The target is a putative zinc ribbon domain-containing protein from Chloroflexota.

Target sequence: MTSPAAPVCQSCAMPMTKTEEHGTQADGSVHDEYCTYCYQKGAFVTPDQTMESMADFISSMIPAEAIPEGSDAAATARQTLADLKRWQ

Starting minibinder sequence: QKKLKKKIEELKKLKKLSLGMMRQLKKWYEILIKKIFREQVKGLSEEERRRKRRRYRRNKRVWEKFSKEKEKELKEMFDKMIKEVEKELKQ

Computed backbone of the complex, before any changes:
């Protein structure tokens, strides 16, 4: 039996290793599955966002020289997001 | 007067949120680069893998410089906005 790894946000895949990184439910309690940057007080911070727009946003924040040649940062971001609960 | 104080508090909250998002983007970059490396080194010789790792270190240095500069720009932008409202509050 393996120990559970730190949970990842089911919206953006960020690991949540500290309580303060977790989002909040409507009553202010900690949300187990979403991070504070995606989910606050029972709602997504950007409710109209799509998986595609999230992947494009994340990849756009990284300059081209920081991305290895022959790779596609947006495609890699889409692959990382595809299995998360928010986008299913 | 009361509106200006509320605006200052909202700007301080937005500054904290924006800098927090930069910290999370740094964690995301580590996830992304690790996945790309895993895919690109499949089937490579030990020498080719070592060469790829050296290139990846270069990519990471570019990211570290860029993210540090972007974080500084965000701090300065919010600090300027807050100071302008504070100046208006004090006349």
């Amino acid at each position: 039996m393996t120990s559970p790894a730190a949970p990842v946000c089911q919206s953006c895949a960020m690991p949540m290793t500290k309580t303060e990184e977790h989002g909040t439910q409507a009553d202010g309690s900690v949300h187990d599955e979403y991070c504070t940057y995606c989910y606050q007080k029972g709602a997504f911070v950007t409710p109209d966002q799509t998986m595609e727009s999230m992947a494009d946003f994340i990849s756009s924040m990284i300059p081209a020289e920081a991305i290895p040649e022959g790779s596609d940062a947006a495609a890699t971001a889409r692959q990382t997001l595809a299995d998360l609960k928010r986008w299913q | 007067q009361k509106k200006l104080k509320k605006k200052i508090e909202e700007l301080k909250k937005l500054k904290k949120l924006s800098l927090g998002m930069m910290r999370q983007l740094k964690k995301w970059y580590e996830i992304l680069i690790k996945k790309i490396f895993r895919e690109q080194v499949k089937g490579l010789s030990e020498e080719e893998r070592r060469r790829k790792r050296r290139r990846y270190r270069r990519n990471k240095r570019v990211w570290e410089k860029f993210s540090k500069e972007k974080e500084k720009e965000l701090k300065e932008m919010f600090d300027k906005m807050i100071k302008e409202v504070e100046k208006e509050l004090k006349q």

All structures here are predicted, and every binding outcome is inferred from them rather than measured.

The binder's L17, on its first helix, rests against the target's Y37. Could L17V boost the predicted affinity? No, binding likely stays level. The shorter valine only grazes Y37, which suggests that leucine's contact with the ring is worth little. The starting sequence remains the best design so far.

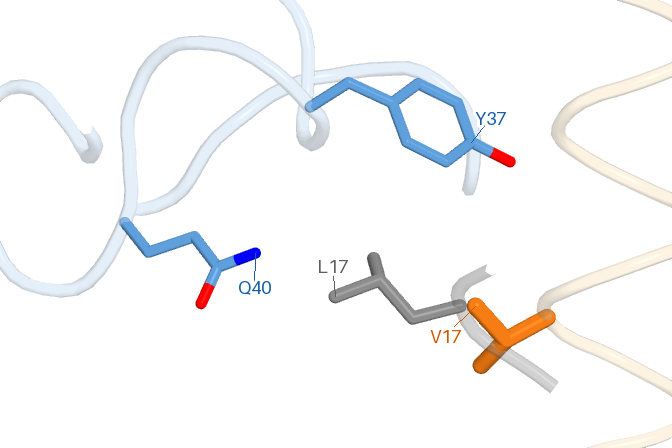
L17V beside target Y37 and Q40, with the old side chain in gray, the new one in orange and target residues in blue. In every panel, a dashed line is a polar contact in that particular model; the description keeps to bonds found in a majority of the models.

Farther along the binder's first helix, W28 touches target C12, A13, M14, I58, A77, T80 and L81. What is your verdict on W28M: tighter, looser or the same predicted binding? Tighter. Methionine keeps only I58 and T80, but its neighbors gain: binder L25 reaches target I58, L32 meets target A77, and K35 hydrogen-bonds to target T80. Binder L17 and M21 ease away from target Y37. A slimmer, flexible hydrophobic side chain may let the helix settle better than the rigid indole does. W28M is carried forward.

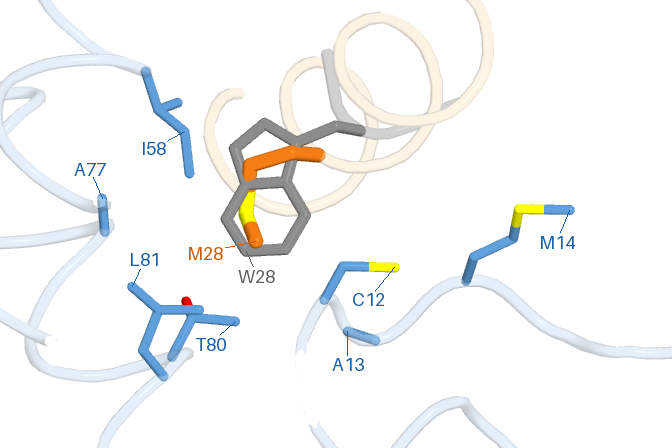
W28M among target C12, A13, M14, I58, A77, T80 and L81.

Binder Q40, also on the first helix, hydrogen-bonds to the backbone of target E69. With Q40F, would the binder hold on more firmly? No, less firmly, by prediction. Phenylalanine lies against target P68, and among other shifts, binder L25 loses target I58 and binder I36 loses target S71. The ring cannot replace the amide's hydrogen bond, and its packing apparently fails to compensate.

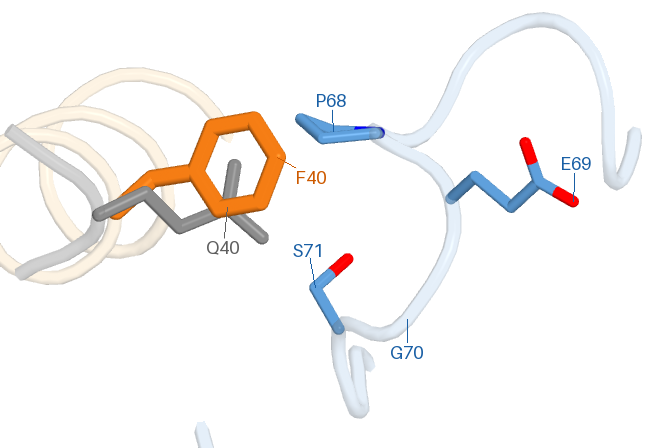
Binder Q40F beside target P68, E69, G70 and S71.

On the binder's second helix, W63 sits against target I62 and P63. Does W63P hurt binding? Yes, predicted binding suffers badly. The new proline touches only target P63. Some contacts form elsewhere, but binder Y29 loses its hydrogen bond to the backbone of target A66, and binder N59 leaves target P68. Proline removes a broad aromatic surface and lacks the backbone NH that a helix needs, so both lost packing and distortion may contribute.

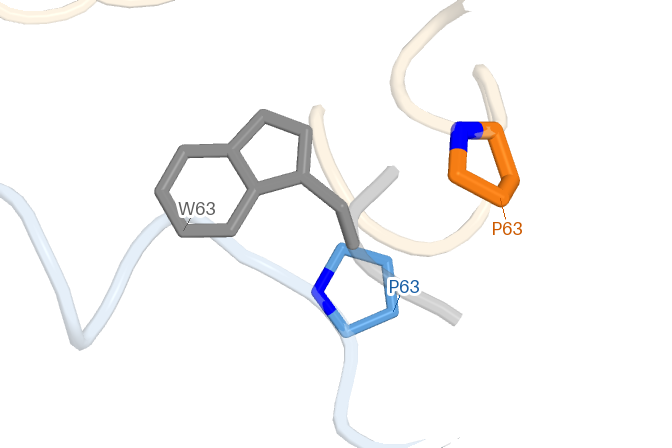
W63P near target P63, with the old binder laid onto the new pose.

In the best design so far, binder L17 only brushes target Y37. Could L17I strengthen binding? No, it is predicted to stay level. Isoleucine finds no lasting contact with the target. As with valine, reshaping a side chain at the fringe of the interface seems to matter little.

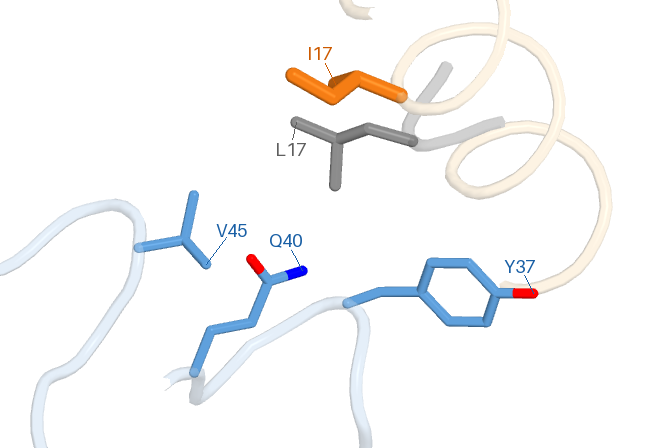
L17I with target Y37, Q40 and V45.

L25, on the binder's first helix, nestles against target I58 and M61. Would you expect tighter, looser or the same binding from L25W? Looser, in the prediction. Tryptophan keeps both partners and adds target F57, while binder L17 and M21 return to target Y37. More contact need not mean a better fit: the bulky ring may push the helix out of its preferred seat.

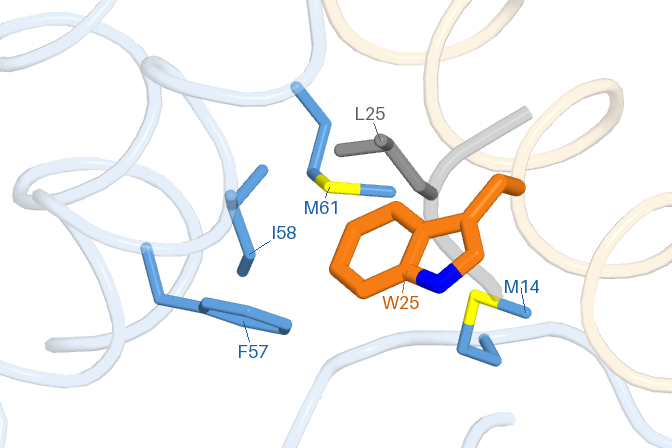
L25W with target M14, F57, I58 and M61.

The binder's F66, on the second helix, leans on target P63. Would F66I give a firmer hold? No, the modelled hold is less firm. Isoleucine still touches P63 and some contacts appear elsewhere, but binder L25 loses target I58. Aromatic faces stack well on proline rings, and a branched aliphatic side chain is probably a poor substitute.

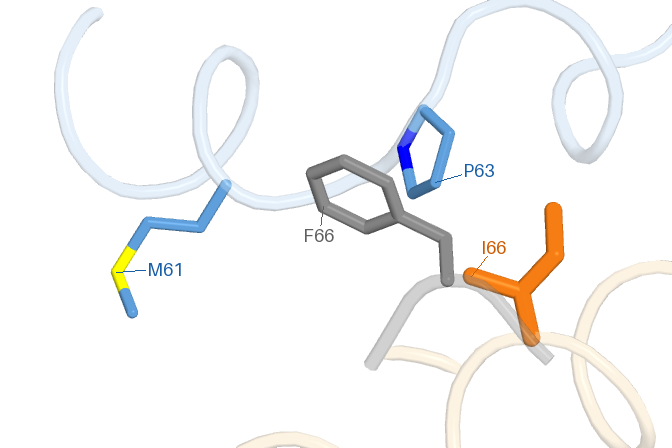
F66I beside target M61 and P63.

L17K puts a positive charge where the binder's leucine skims target Y37. Does it hurt binding? No, predicted binding is essentially unchanged. Lysine has no steady partner on the target and can probably point into solvent. Position 17 thus accepts both hydrophobic and charged replacements, and the best design so far keeps its leucine.

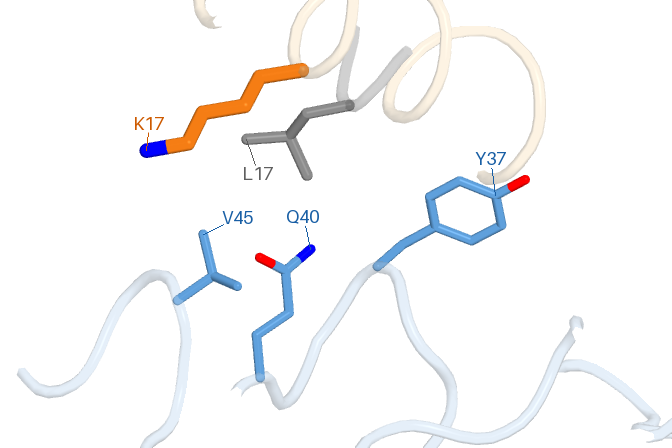
L17K with target Y37, Q40 and V45.

N59, on the binder's second helix, hydrogen-bonds to the backbone of target E65 and touches target A66 and P68. Could N59Y raise the affinity? No, the computed affinity stays about level. Tyrosine keeps A66 and P68, adds target I67, and bonds to the backbone of target E69 instead. One grip on this stretch seems to be traded for a comparable one, and the change is not kept.

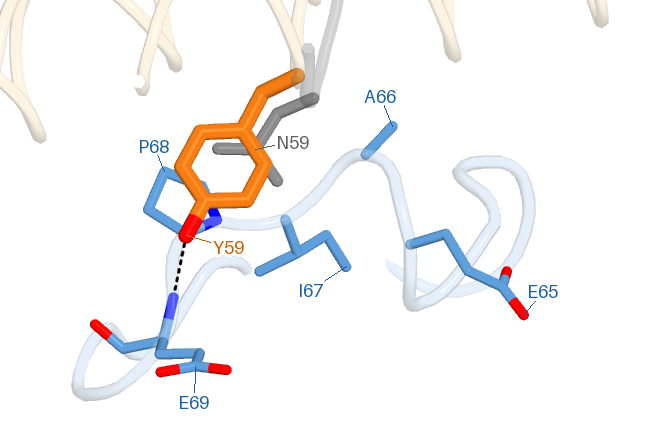
N59Y along target E65, A66, I67, P68 and E69.

R23, within the binder's first helix, hydrogen-bonds to target Y37. What is your call on R23P: tighter, looser or the same? Looser binding is predicted. Proline makes no stable target contact. The backbone of binder G20 bonds to Y37 instead and binder M21 packs there, but binder L25 loses target I58. The cost could come from removing arginine's bond, from straining the helix, or from both.

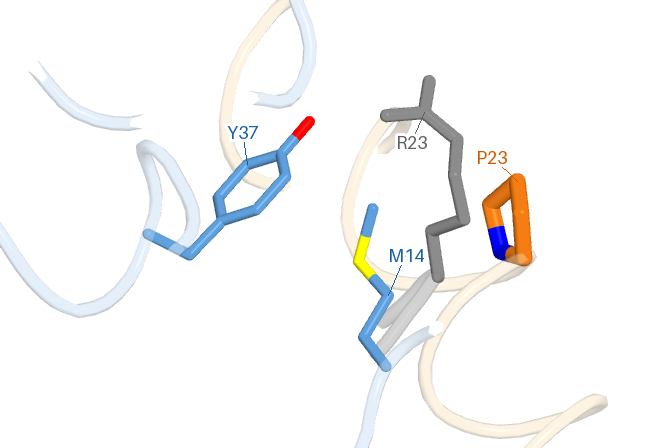
R23P near target M14 and Y37.

N59D swaps the binder amide that bonds to the backbone of target E65 for a similarly sized carboxylate. Would this design grip more firmly? No, it is expected to grip less firmly. Aspartate still touches target A66 and P68, but the hydrogen bond disappears, as does binder L25's contact with target I58. A carboxylate cannot donate to a backbone carbonyl, and the target's E65 and E69 may also repel it.

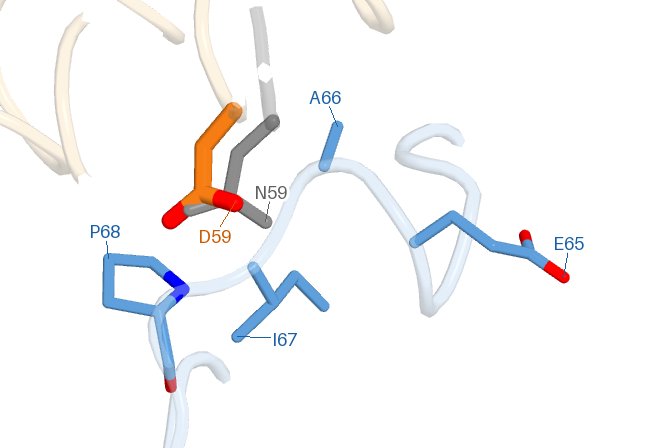
N59D beside target E65, A66, I67 and P68.

Binder M28 lies against target I58 and T80. Does M28A weaken binding? Yes, the predicted loss is large. Alanine scarcely reaches I58 and probably leaves a hollow in the interface. With tryptophan also faring worse than methionine, this site appears to suit a hydrophobic side chain of intermediate size.

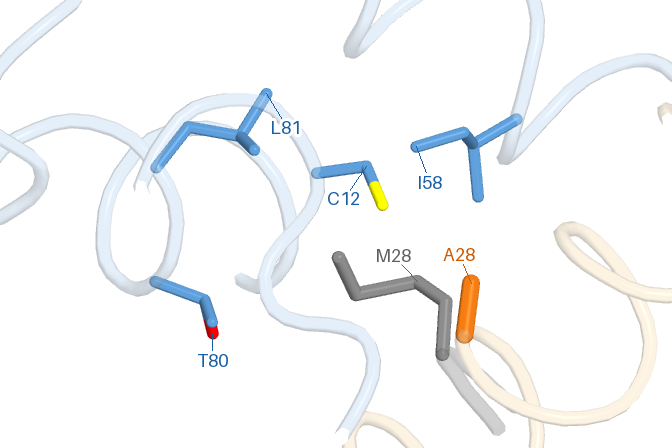
M28A among target C12, I58, T80 and L81.

N59K offers a long, positive side chain where the binder's asparagine meets target E65, A66 and P68. Could it boost binding? No, it is predicted to reduce binding. Lysine keeps those contacts, including the backbone hydrogen bond, and adds target I67 and a salt bridge with target E69. These local gains do not explain the result. Binder L25 does lose target I58, which may matter more than a new charge pair.

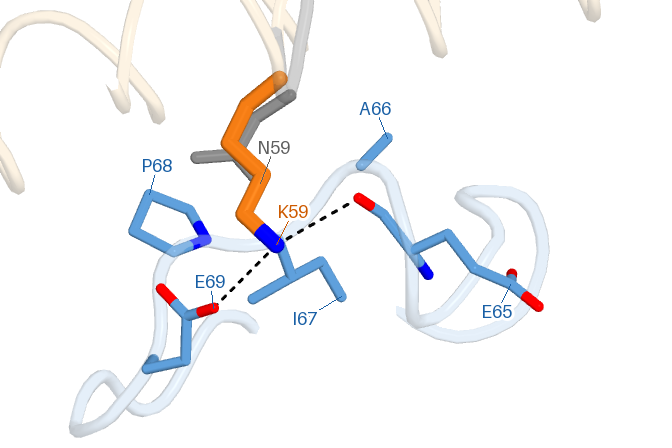
N59K along target E65, A66, I67, P68 and E69.

L32, on the binder's first helix, presses against T76 and A77 on a target helix. Is binding with L32E tighter, looser or the same? Far looser, the prediction says. Glutamate hydrogen-bonds to target T80 but gives up leucine's packing, and binder K35 loses target T76. Burying a charge strips away its water, a cost that the new bond is unlikely to repay.

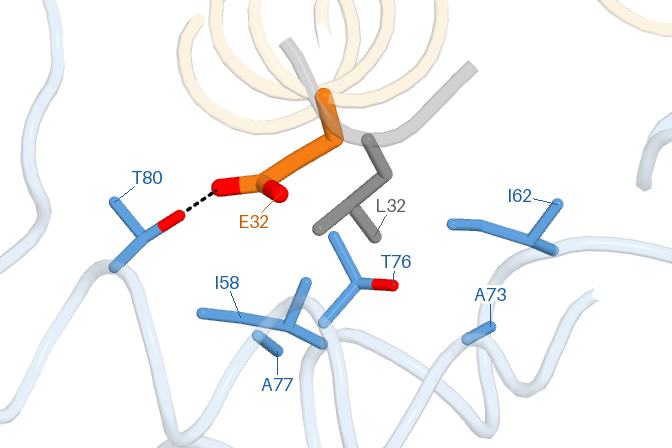
L32E among target I58, I62, A73, T76, A77 and T80.

R55, on the binder's second helix, has no consistent target contact in the best design so far. With R55K, would the binder hold on more firmly? No, the predicted hold is about as firm as before. Lysine finds no regular partner either and preserves the charge, so the target probably sees little difference. Arginine stays.

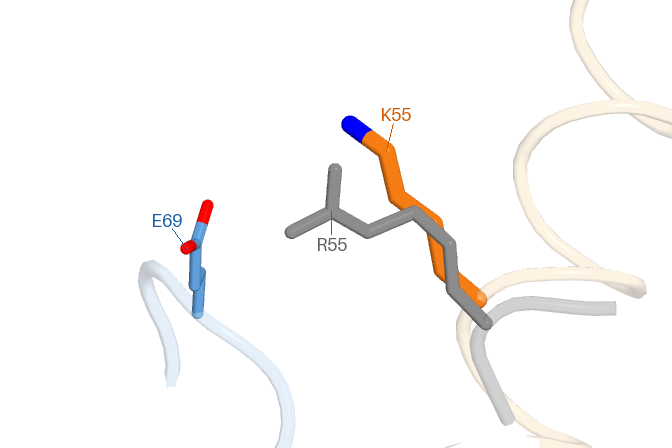
R55K near target E69.

K16, on the binder's first helix, also lacks a steady partner on the target. Does K16H hurt binding? No, it is predicted to help. Histidine settles against target Y37, and binder I31 gains contact with target T80. A compact ring may suit the tyrosine better than a mobile, charged lysine does. K16H joins W28M in the best design so far.

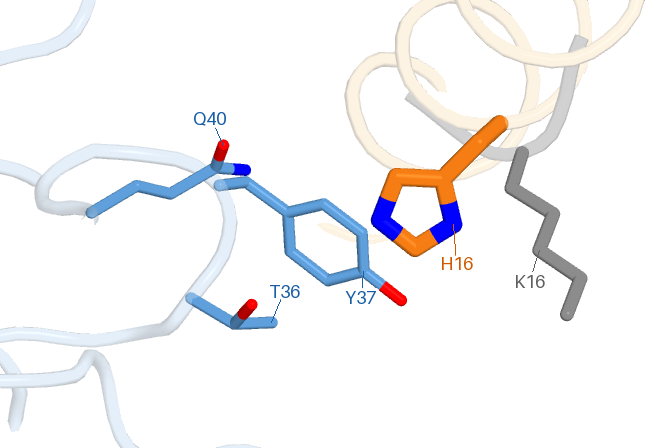
K16H with target T36, Y37 and Q40.

Binder M22, on the same helix, makes no sustained contact with the target. Could M22F improve the affinity? No, the predicted affinity falls. Phenylalanine does not engage the target either, while binder M21 loses a contact with target F57 and binder I31 loses target T80. The effect looks indirect, perhaps because the larger ring alters how the binder's own helices fit together. The change is dropped.

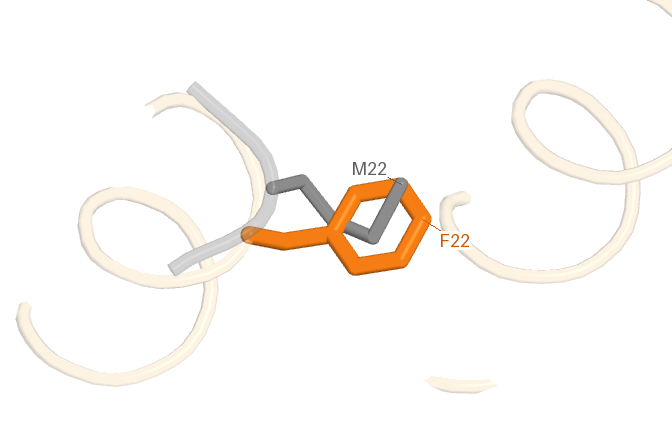
M22F on the binder, with no target residue close enough to be drawn.

The best design overall is K16H+W28M, which has a confidently modelled interface and is predicted to bind better than the starting design.

Final sequence: QKKLKKKIEELKKLKHLSLGMMRQLKKMYEILIKKIFREQVKGLSEEERRRKRRRYRRNKRVWEKFSKEKEKELKEMFDKMIKEVEKELKQ

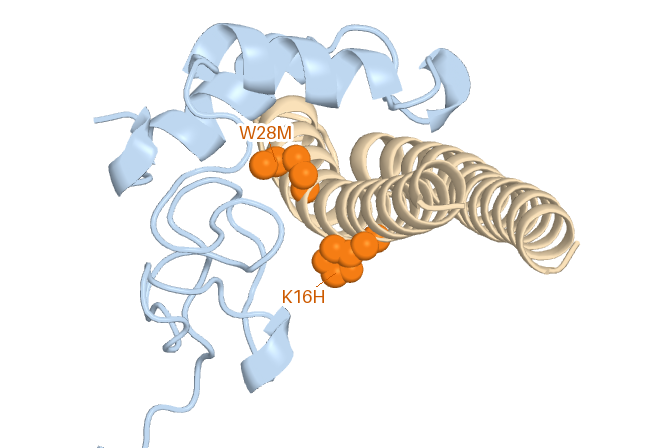
The final complex, with the target in pale blue, the binder in pale orange and the side chains of K16H+W28M as orange spheres.

Against this target, the predictions favor medium-sized hydrophobic side chains along the binder's first helix: L25 against target I58 and M61, M28 against target I58 and T80, and L32 against target T76 and A77. Fit seems to count for more than bulk. Tryptophan does worse at 25 and 28, while alanine at 28 and glutamate at 32 do far worse.

Along the target's stretch from I62 to E69, they favor aromatic residues at binder positions 63 and 66 around target P63, and neutral hydrogen-bond donors at binder positions 40 and 59 facing the target's backbone. Asparagine and tyrosine serve about equally at 59, whereas aspartate and lysine both fall short.

Near target Y37, they favor histidine at binder position 16 and keeping arginine at 23. Binder position 17 tolerates every replacement tried. Lysine is tolerated at 55 before K16H, although R55 forms a salt bridge with target E69 in the final model. The predictions argue against proline within either helix, phenylalanine at binder positions 22 and 40, and judging a change by its added contacts alone.